The target is the type VI secretion system lipoprotein TssJ from Tistrella.

Target sequence: MAIVAISLALPLQACSDRPVSDLIGTADRLFSLRFGDSAPDEAEIAILAHKDANPDAEGRASPVVLRFFQLSQPGAFQQADYFALNENPRGVLGGTLIDQGELVMAPGSSRELVFSADQRTRAIGVVAGFRDIDEARWRSLIEVDPYDLEPLQVVIDGTDVTIGLKPED

Starting minibinder sequence: SELRERLKAIVDEINQNYISLRAFNELIALAKDFDDKEEFRQIIIDRFSDDKEEIKEAMLDWIDSQ

Predicted starting complex, target first:
Amino acid sequence: MAIVAISLALPLQACSDRPVSDLIGTADRLFSLRFGDSAPDEAEIAILAHKDANPDAEGRASPVVLRFFQLSQPGAFQQADYFALNENPRGVLGGTLIDQGELVMAPGSSRELVFSADQRTRAIGVVAGFRDIDEARWRSLIEVDPYDLEPLQVVIDGTDVTIGLKPED
Amino acid sequence: SELRERLKAIVDEINQNYISLRAFNELIALAKDFDDKEEFRQIIIDRFSDDKEEIKEAMLDWIDSQ
């Protein structure tokens, strides 16, 4: 084995020989999971926050926290209480919770991110931390196939959050 | 100064924890009520820990777009 003998192979001059996937993978990621391990595919997700997102009592838009969950089954997520889910997602979702992600969106902003899904993932849930939850549509969910991920879009409009397939035209 | 101390406390809470939606919404409310916007901005820059860069940047972008 060349463990000992080929110290000459130490040079990290391979910086110029970086795999193309590393250069492509410099885009922001929604989850920590990367393509190639237990995540058989990769796709884009666009996140759009309308300028009226997350208004206060005076109608002024505000930045909003988004939480994302990769789920093996959707049921626990769809039945969860907002505060219980926010405070103890692991306890509420139990074994259905595969991975979590979060980010903050300013009103009127948009981001394009990359994500990979675990081979066990069957749904992605999103929760928006709206200031007025009582009348908000604060969660949304889409079923996915981790072996054939499609580009996704999340839209925050007022006190509504939705996740769906990214429109093509 | 009371708002200043509350702002520092809420940033400390966010630094120590997984992002609490309650704490974040309180941060937004403080931003709107804080008299000295330049001081608010400075506290955000100085006090958020490095592992909270995304929330810090979103807050700064929002403050600067006001």

All structures and binding outcomes described here are computed predictions, not measurements.

## Variant 1: positions 21 and 24

The binder mutations Leu21→Tyr/Phe24→Tyr rank lower than the starting design, which remains the incumbent. Both sit in helix 2, where Leu21 contacts target Val65, Tyr82, Asn86 and Gly129, and Phe24 covers target Pro63, Val64, Val65 and Val104. The variant cannot be placed reliably; larger, more polar side chains may fit this mostly nonpolar surface poorly.

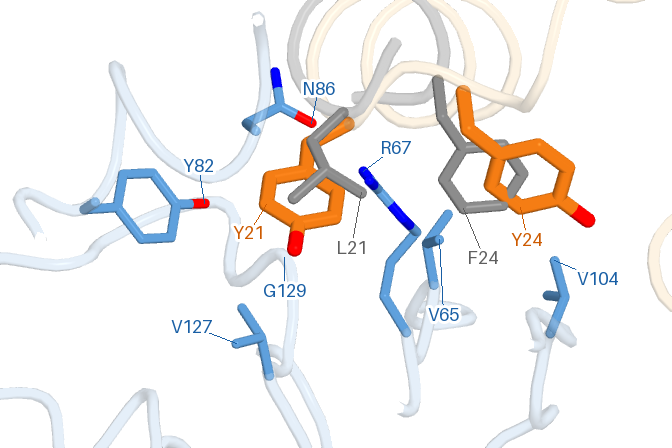
Leu21→Tyr/Phe24→Tyr near target Val65, Tyr82 and Val104, with old side chains gray, new ones orange and target residues blue. Only one of the repeated predictions is pictured each time, with dashes for its possible hydrogen bonds; a bond that most other predictions lack is treated as absent in the text.

## Variant 2: position 28

Ile28→Thr, in helix 2, leaves the ranking essentially unchanged. Threonine keeps the contact with target Pro63 and adds a hydrogen bond to target Arg131. Binder Asn25 also gains hydrogen bonds, while binder Tyr18 loses its bond to target Arg67. New polar contacts may only repay the cost of displacing water.

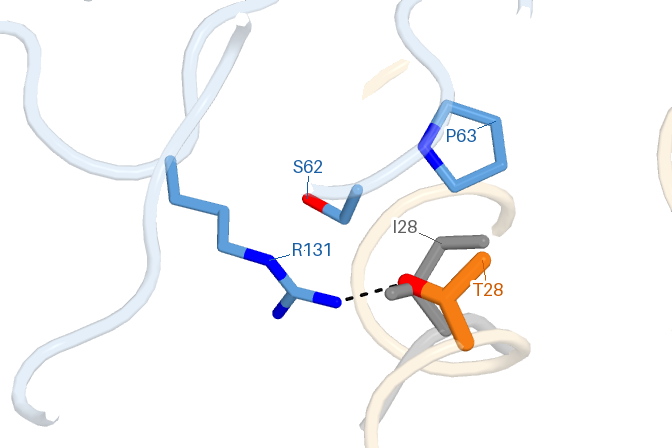
Ile28→Thr beside target Ser62, Pro63 and Arg131.

## Variant 3: positions 19 and 21

With Ile19→Tyr/Leu21→Lys, the modelled interface deteriorates sharply. Ile19, in a binder loop, originally rests against target Glu102 and bonds through its backbone to target Arg67. No dependable binding mode emerges for the variant. A charge beside target Val65 could be costly, but the mutations are not tested separately.

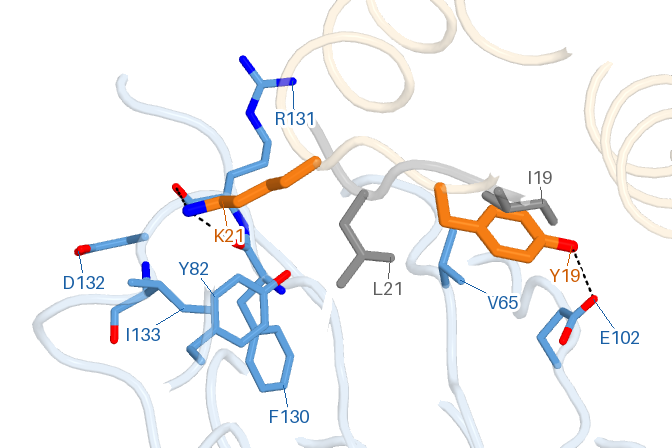
Ile19→Tyr/Leu21→Lys with target Val65, Tyr82, Glu102 and Arg131.

## Variant 4: position 62

Trp62→Met, in helix 4, ranks about level with the incumbent. Tryptophan touches target Pro63 and Pro107, whereas methionine reaches only Pro63, which binder Ala58 now also meets. A smaller hydrophobic side chain appears sufficient.

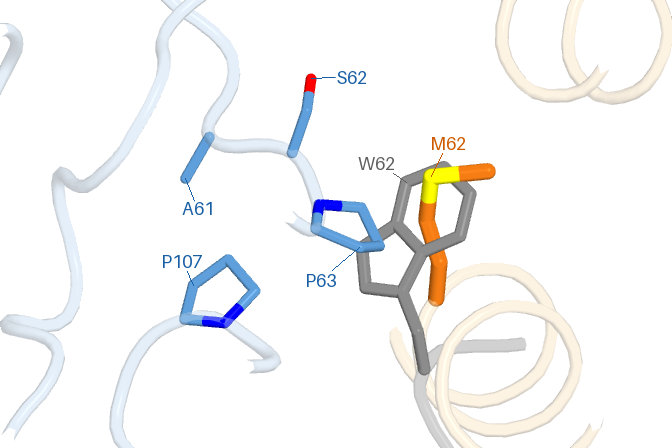
Trp62→Met near target Pro63 and Pro107.

## Variant 5: position 19

Ile19→Phe makes little difference to the modelled interaction. The ring stays against target Glu102 and reaches target Val65, but binder positions 18 and 19 lose their hydrogen bonds to target Arg67, plausibly cancelling the gain.

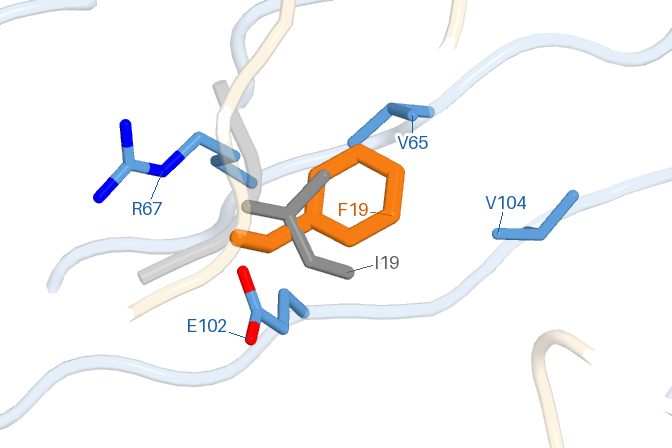
Ile19→Phe among target Val65, Arg67 and Glu102.

## Variant 6: position 32

Lys32→Tyr strengthens the modelled interaction and becomes the incumbent. This helix 2 lysine forms a salt bridge with target Asp56 and a hydrogen bond with target Ser62, but lies near the positive target residues Arg60 and Arg131. Tyrosine instead leans on Arg60 and bonds to the backbone of target Ala61. Relief of repulsion and the new packing probably outweigh the lost salt bridge.

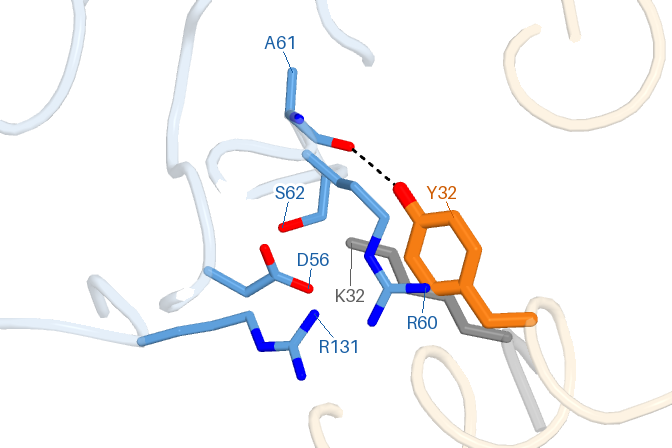
Lys32→Tyr with target Asp56, Arg60, Ala61 and Arg131.

## Variant 7: position 21

The modelled interaction gets weaker with Leu21→Thr. Leucine spans target Val65, Asn86 and Gly129, while threonine meets only Gly129, suggesting that it is too short for the site.

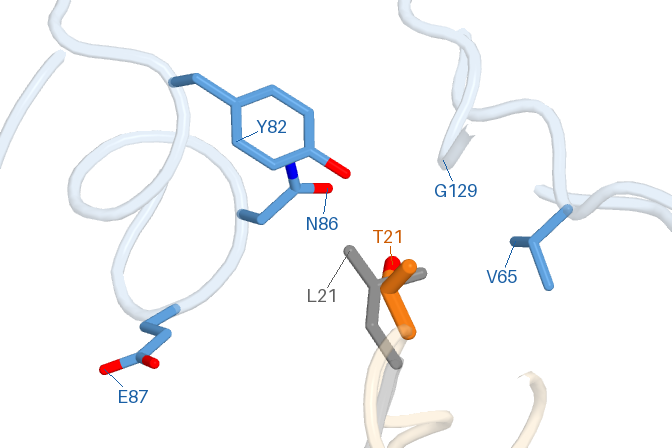
Leu21→Thr near target Val65, Asn86 and Gly129.

## Variant 8: position 58

Ala58→Ile, in helix 4, greatly improves the modelled interface and is carried forward. Both residues contact target Val104, but isoleucine probably buries more of it. The binder loop also engages further: Tyr18 meets target Gln100, and Ile19 gains contact with target Val65 and a backbone hydrogen bond to target Glu102. The gain comes despite binder Tyr32 losing its hydrogen bond.

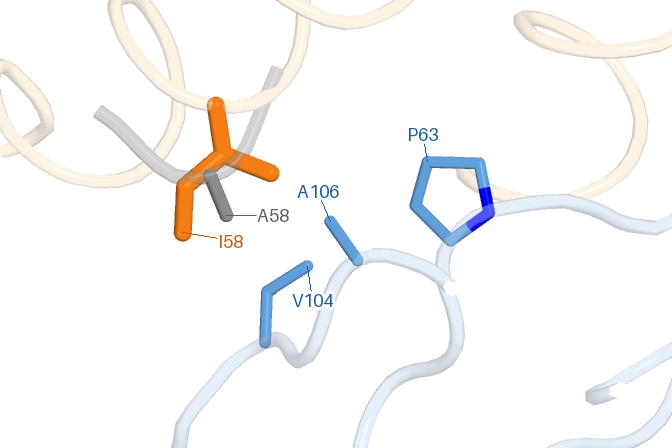
Ala58→Ile beside target Pro63, Val104 and Ala106.

## Variant 9: positions 32 and 62

Tyr32→Gln/Trp62→Ser ranks far lower. Gln32 trades packing against target Arg60 for hydrogen bonds to target Asp56 and Arg131. Ser62 only grazes target Pro63, which tryptophan covered, and binder Met59 loses that proline too. Reduced nonpolar burial is a likely cause, though neither mutation is isolated.

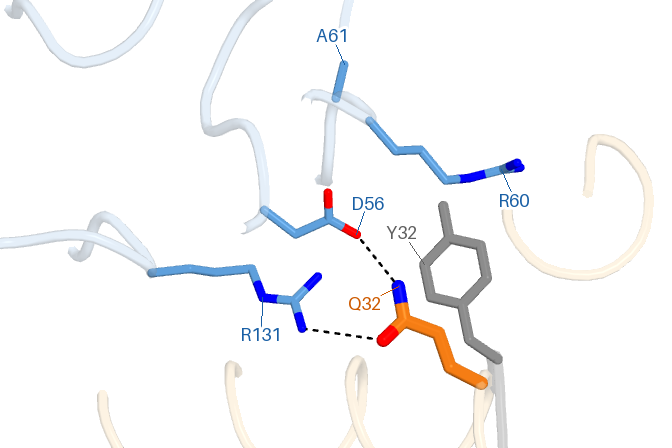
Tyr32→Gln with target Asp56, Arg60 and Arg131.

## Variant 10: positions 19 and 58

Ile19→Val/Ile58→Trp makes the modelled interaction much weaker, and the binder's placement is uncertain. Valine may underfill the space by target Val65 and Glu102, or tryptophan may be too bulky where Ile58 meets target Val104.

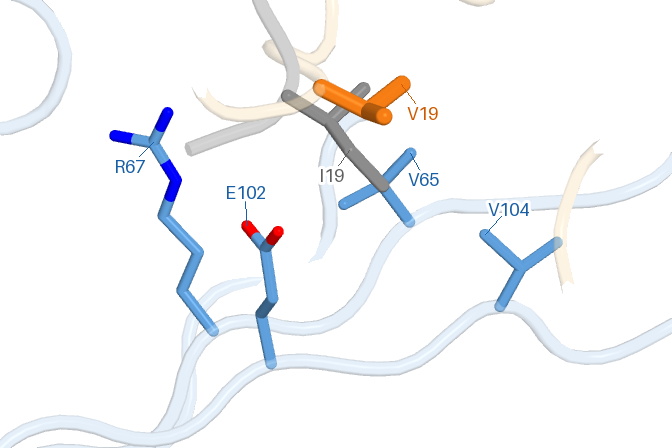
Ile19→Val, overlaid on the earlier design's pose, near target Val65, Arg67 and Glu102.

## Variant 11: position 55

The modelled interface deteriorates markedly with Ile55→Phe, in helix 4. Contact with target Val104 persists, but the loop contacts gained in variant 8 disappear and binder Tyr18 returns to target Arg67. The larger ring may shift how the binder sits.

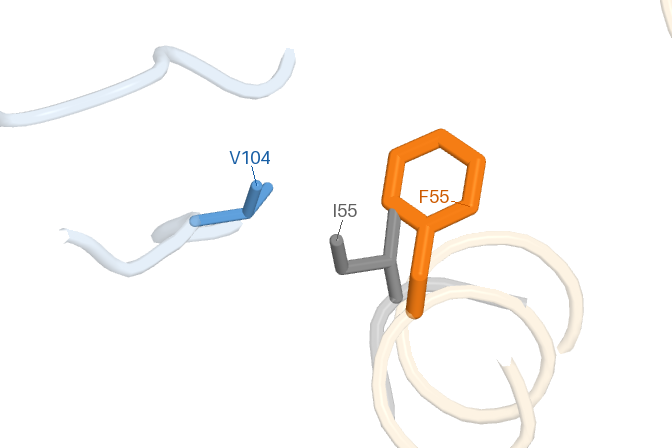
Ile55→Phe beside target Val104.

## Variant 12: position 28

Ile28→Met has no appreciable effect on the ranking. Both side chains touch target Ser62, Pro63 and Arg131, consistent with a tolerant position.

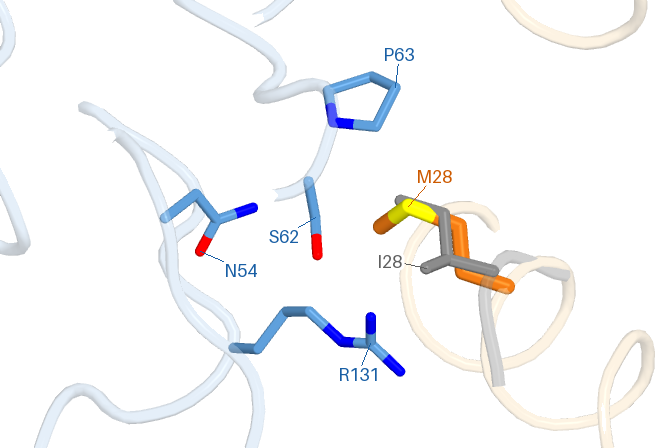
Ile28→Met among target Ser62, Pro63 and Arg131.

## Variant 13: positions 28 and 59

Ile28→Leu/Met59→Leu ranks higher, and both mutations are kept. Leu28 retains target Pro63 and Arg131 but loses Ser62, while Leu59, in helix 4, gives up methionine's contact with Pro63. Binder Ile58 newly reaches target Ala106. These contacts do not clearly explain the gain or assign it to either mutation.

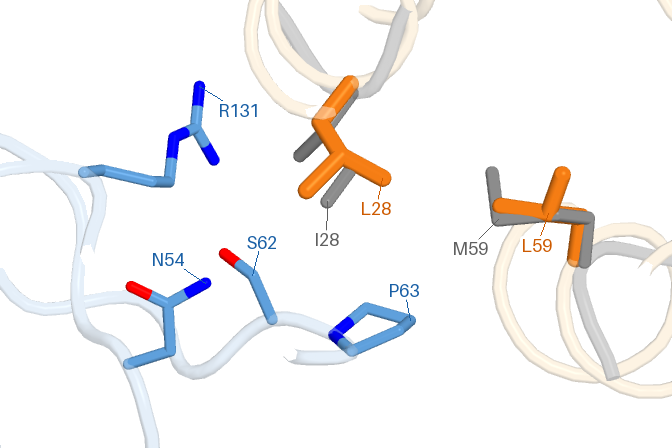
Ile28→Leu/Met59→Leu near target Ser62, Pro63 and Arg131.

## Variant 14: positions 21 and 25

Leu21→Asn/Asn25→Tyr, both in helix 2, weakens the modelled interaction. Asn21 hydrogen-bonds to target Tyr82 and Gly129, and Tyr25 adds bonds to target Asn54 and Arg131. However, leucine's packing against target Val65, Arg67 and Asn86 is gone, and binder Leu28 and Ile58 also lose contacts. The added bonds apparently fail to compensate.

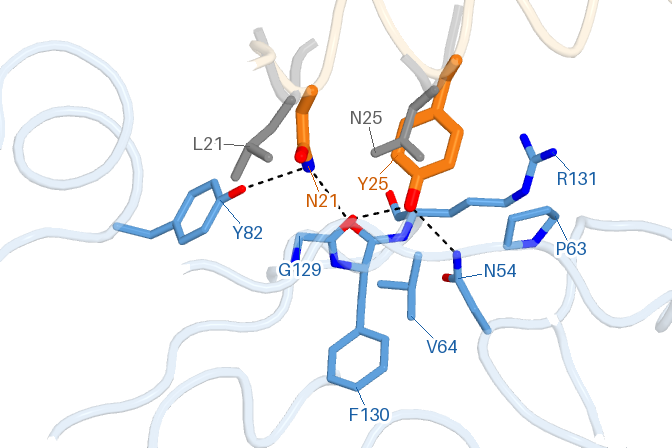
Leu21→Asn/Asn25→Tyr with target Asn54, Tyr82, Gly129 and Arg131.

## Variant 15: position 18

Tyr18→Gly ranks far below the incumbent. The ring's contacts with target Gln100 and Glu102 vanish, binder Ile19 loses its backbone bond to Glu102, and binder Ile55 leaves target Val104. Glycine probably loosens the loop as well as removing surface.

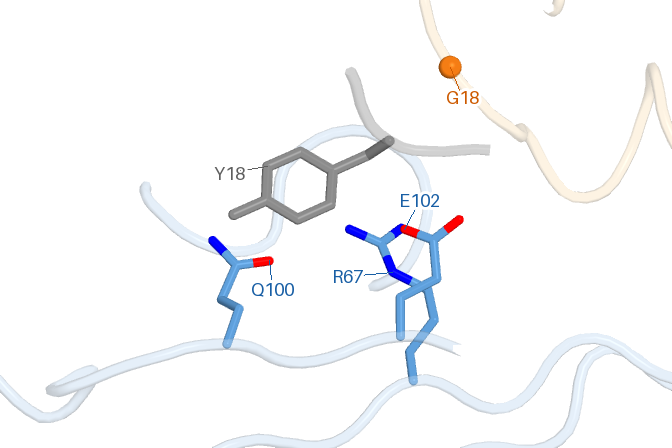
Tyr18→Gly near target Arg67, Gln100 and Glu102.

## Variant 16: position 19

With Ile19→Ala, the modelled interaction gets much weaker. Alanine merely brushes target Asn86 and Glu102, losing the packing against target Val65 and the backbone bonds to target Arg67 and Glu102. The larger side chain seems to help position the loop's backbone.

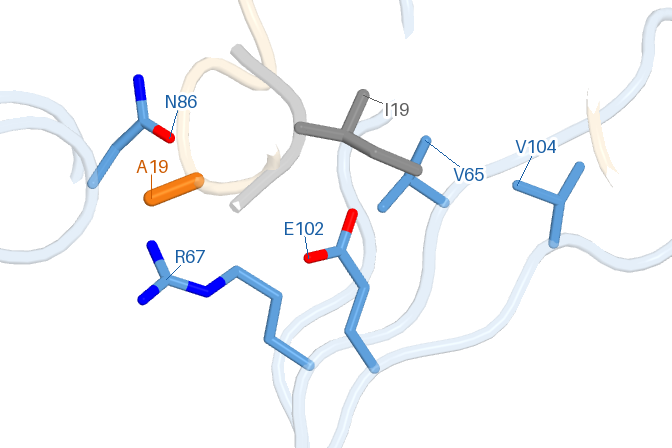
Ile19→Ala among target Val65, Arg67, Asn86 and Glu102.

## Variant 17: position 21

Leu21→Gln ranks on a par with the incumbent and is not adopted. Glutamine preserves contact with target Val65, Asn86 and Gly129, loses target Arg67 and hydrogen-bonds to target Tyr82. Its length may supply reach that threonine and asparagine lack.

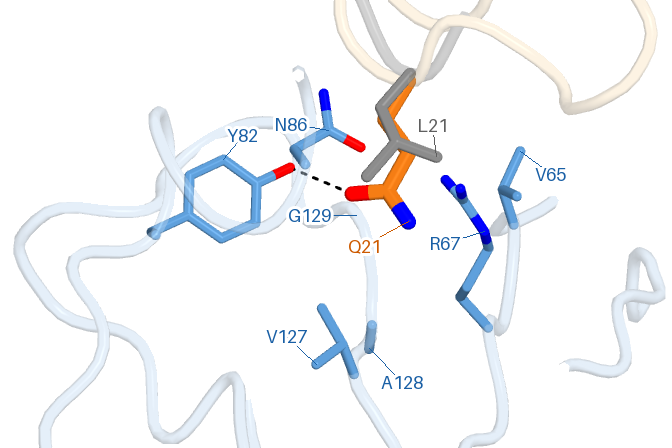
Leu21→Gln with target Val65, Tyr82, Asn86 and Gly129.

## Variant 18: positions 10 and 21

Ile10→Ala/Leu21→Gln improves the modelled interface and becomes the incumbent. Gln21 now hydrogen-bonds to target Arg67 and the backbone of target Gly129, keeping only Gly129 of leucine's packing partners. Since glutamine alone changes little, the gain appears to depend on Ala10. Neither residue at that helix 1 position steadily touches the target, so the effect is presumably indirect.

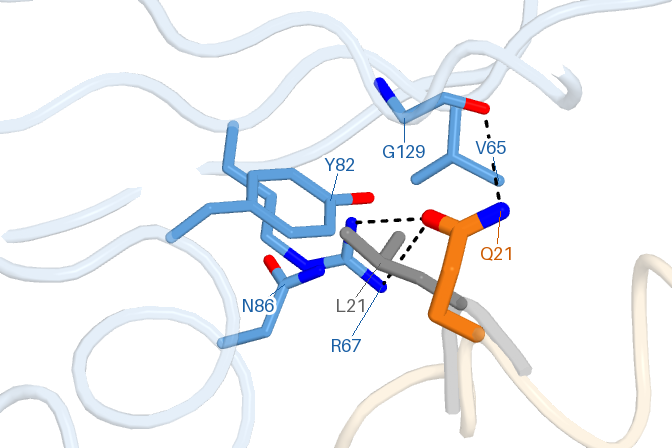
Leu21→Gln near target Arg67, Tyr82 and Gly129.

## Final design

Variant 18 is the best design overall and ranks far higher than the start, with a confidently predicted interface. It carries Ile10→Ala/Leu21→Gln/Ile28→Leu/Lys32→Tyr/Ala58→Ile/Met59→Leu.

Final sequence: SELRERLKAAVDEINQNYISQRAFNELLALAYDFDDKEEFRQIIIDRFSDDKEEIKEILLDWIDSQ

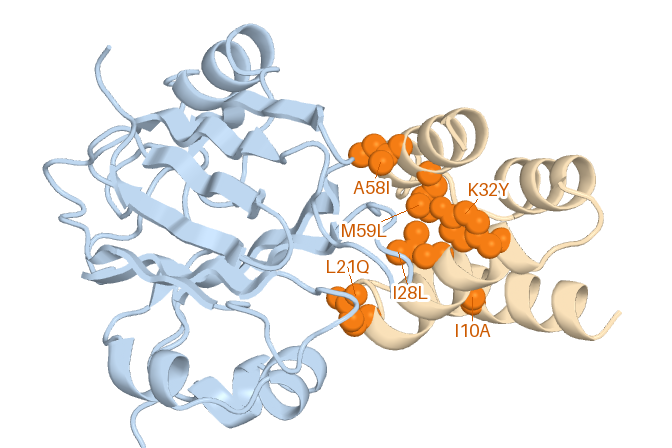
The final complex, with the target pale blue, the binder pale orange and side chains that differ from the start as orange spheres.

## What the predictions favor

The predictions favor hydrophobic coverage of target Pro63, Val65 and Val104, supplied by binder Phe24, Leu28, Ile55, Ile58 and Trp62. Isoleucine suits positions 55 and 58, whereas variants with aromatic residues there rank far lower. Position 28 is tolerant, and position 62 accepts methionine.

The binder loop needs substantial side chains, such as Tyr18 and Ile19, which appear to hold its backbone against target Arg67 and Glu102. Position 21 prefers the reach of leucine or glutamine, the latter with Ala10. At position 32, tyrosine is favored over lysine beside target Arg60 and Arg131.

The models argue against trimming the loop side chains, shortening residue 21, crowding target Val104, or exchanging broad nonpolar contact for extra hydrogen bonds.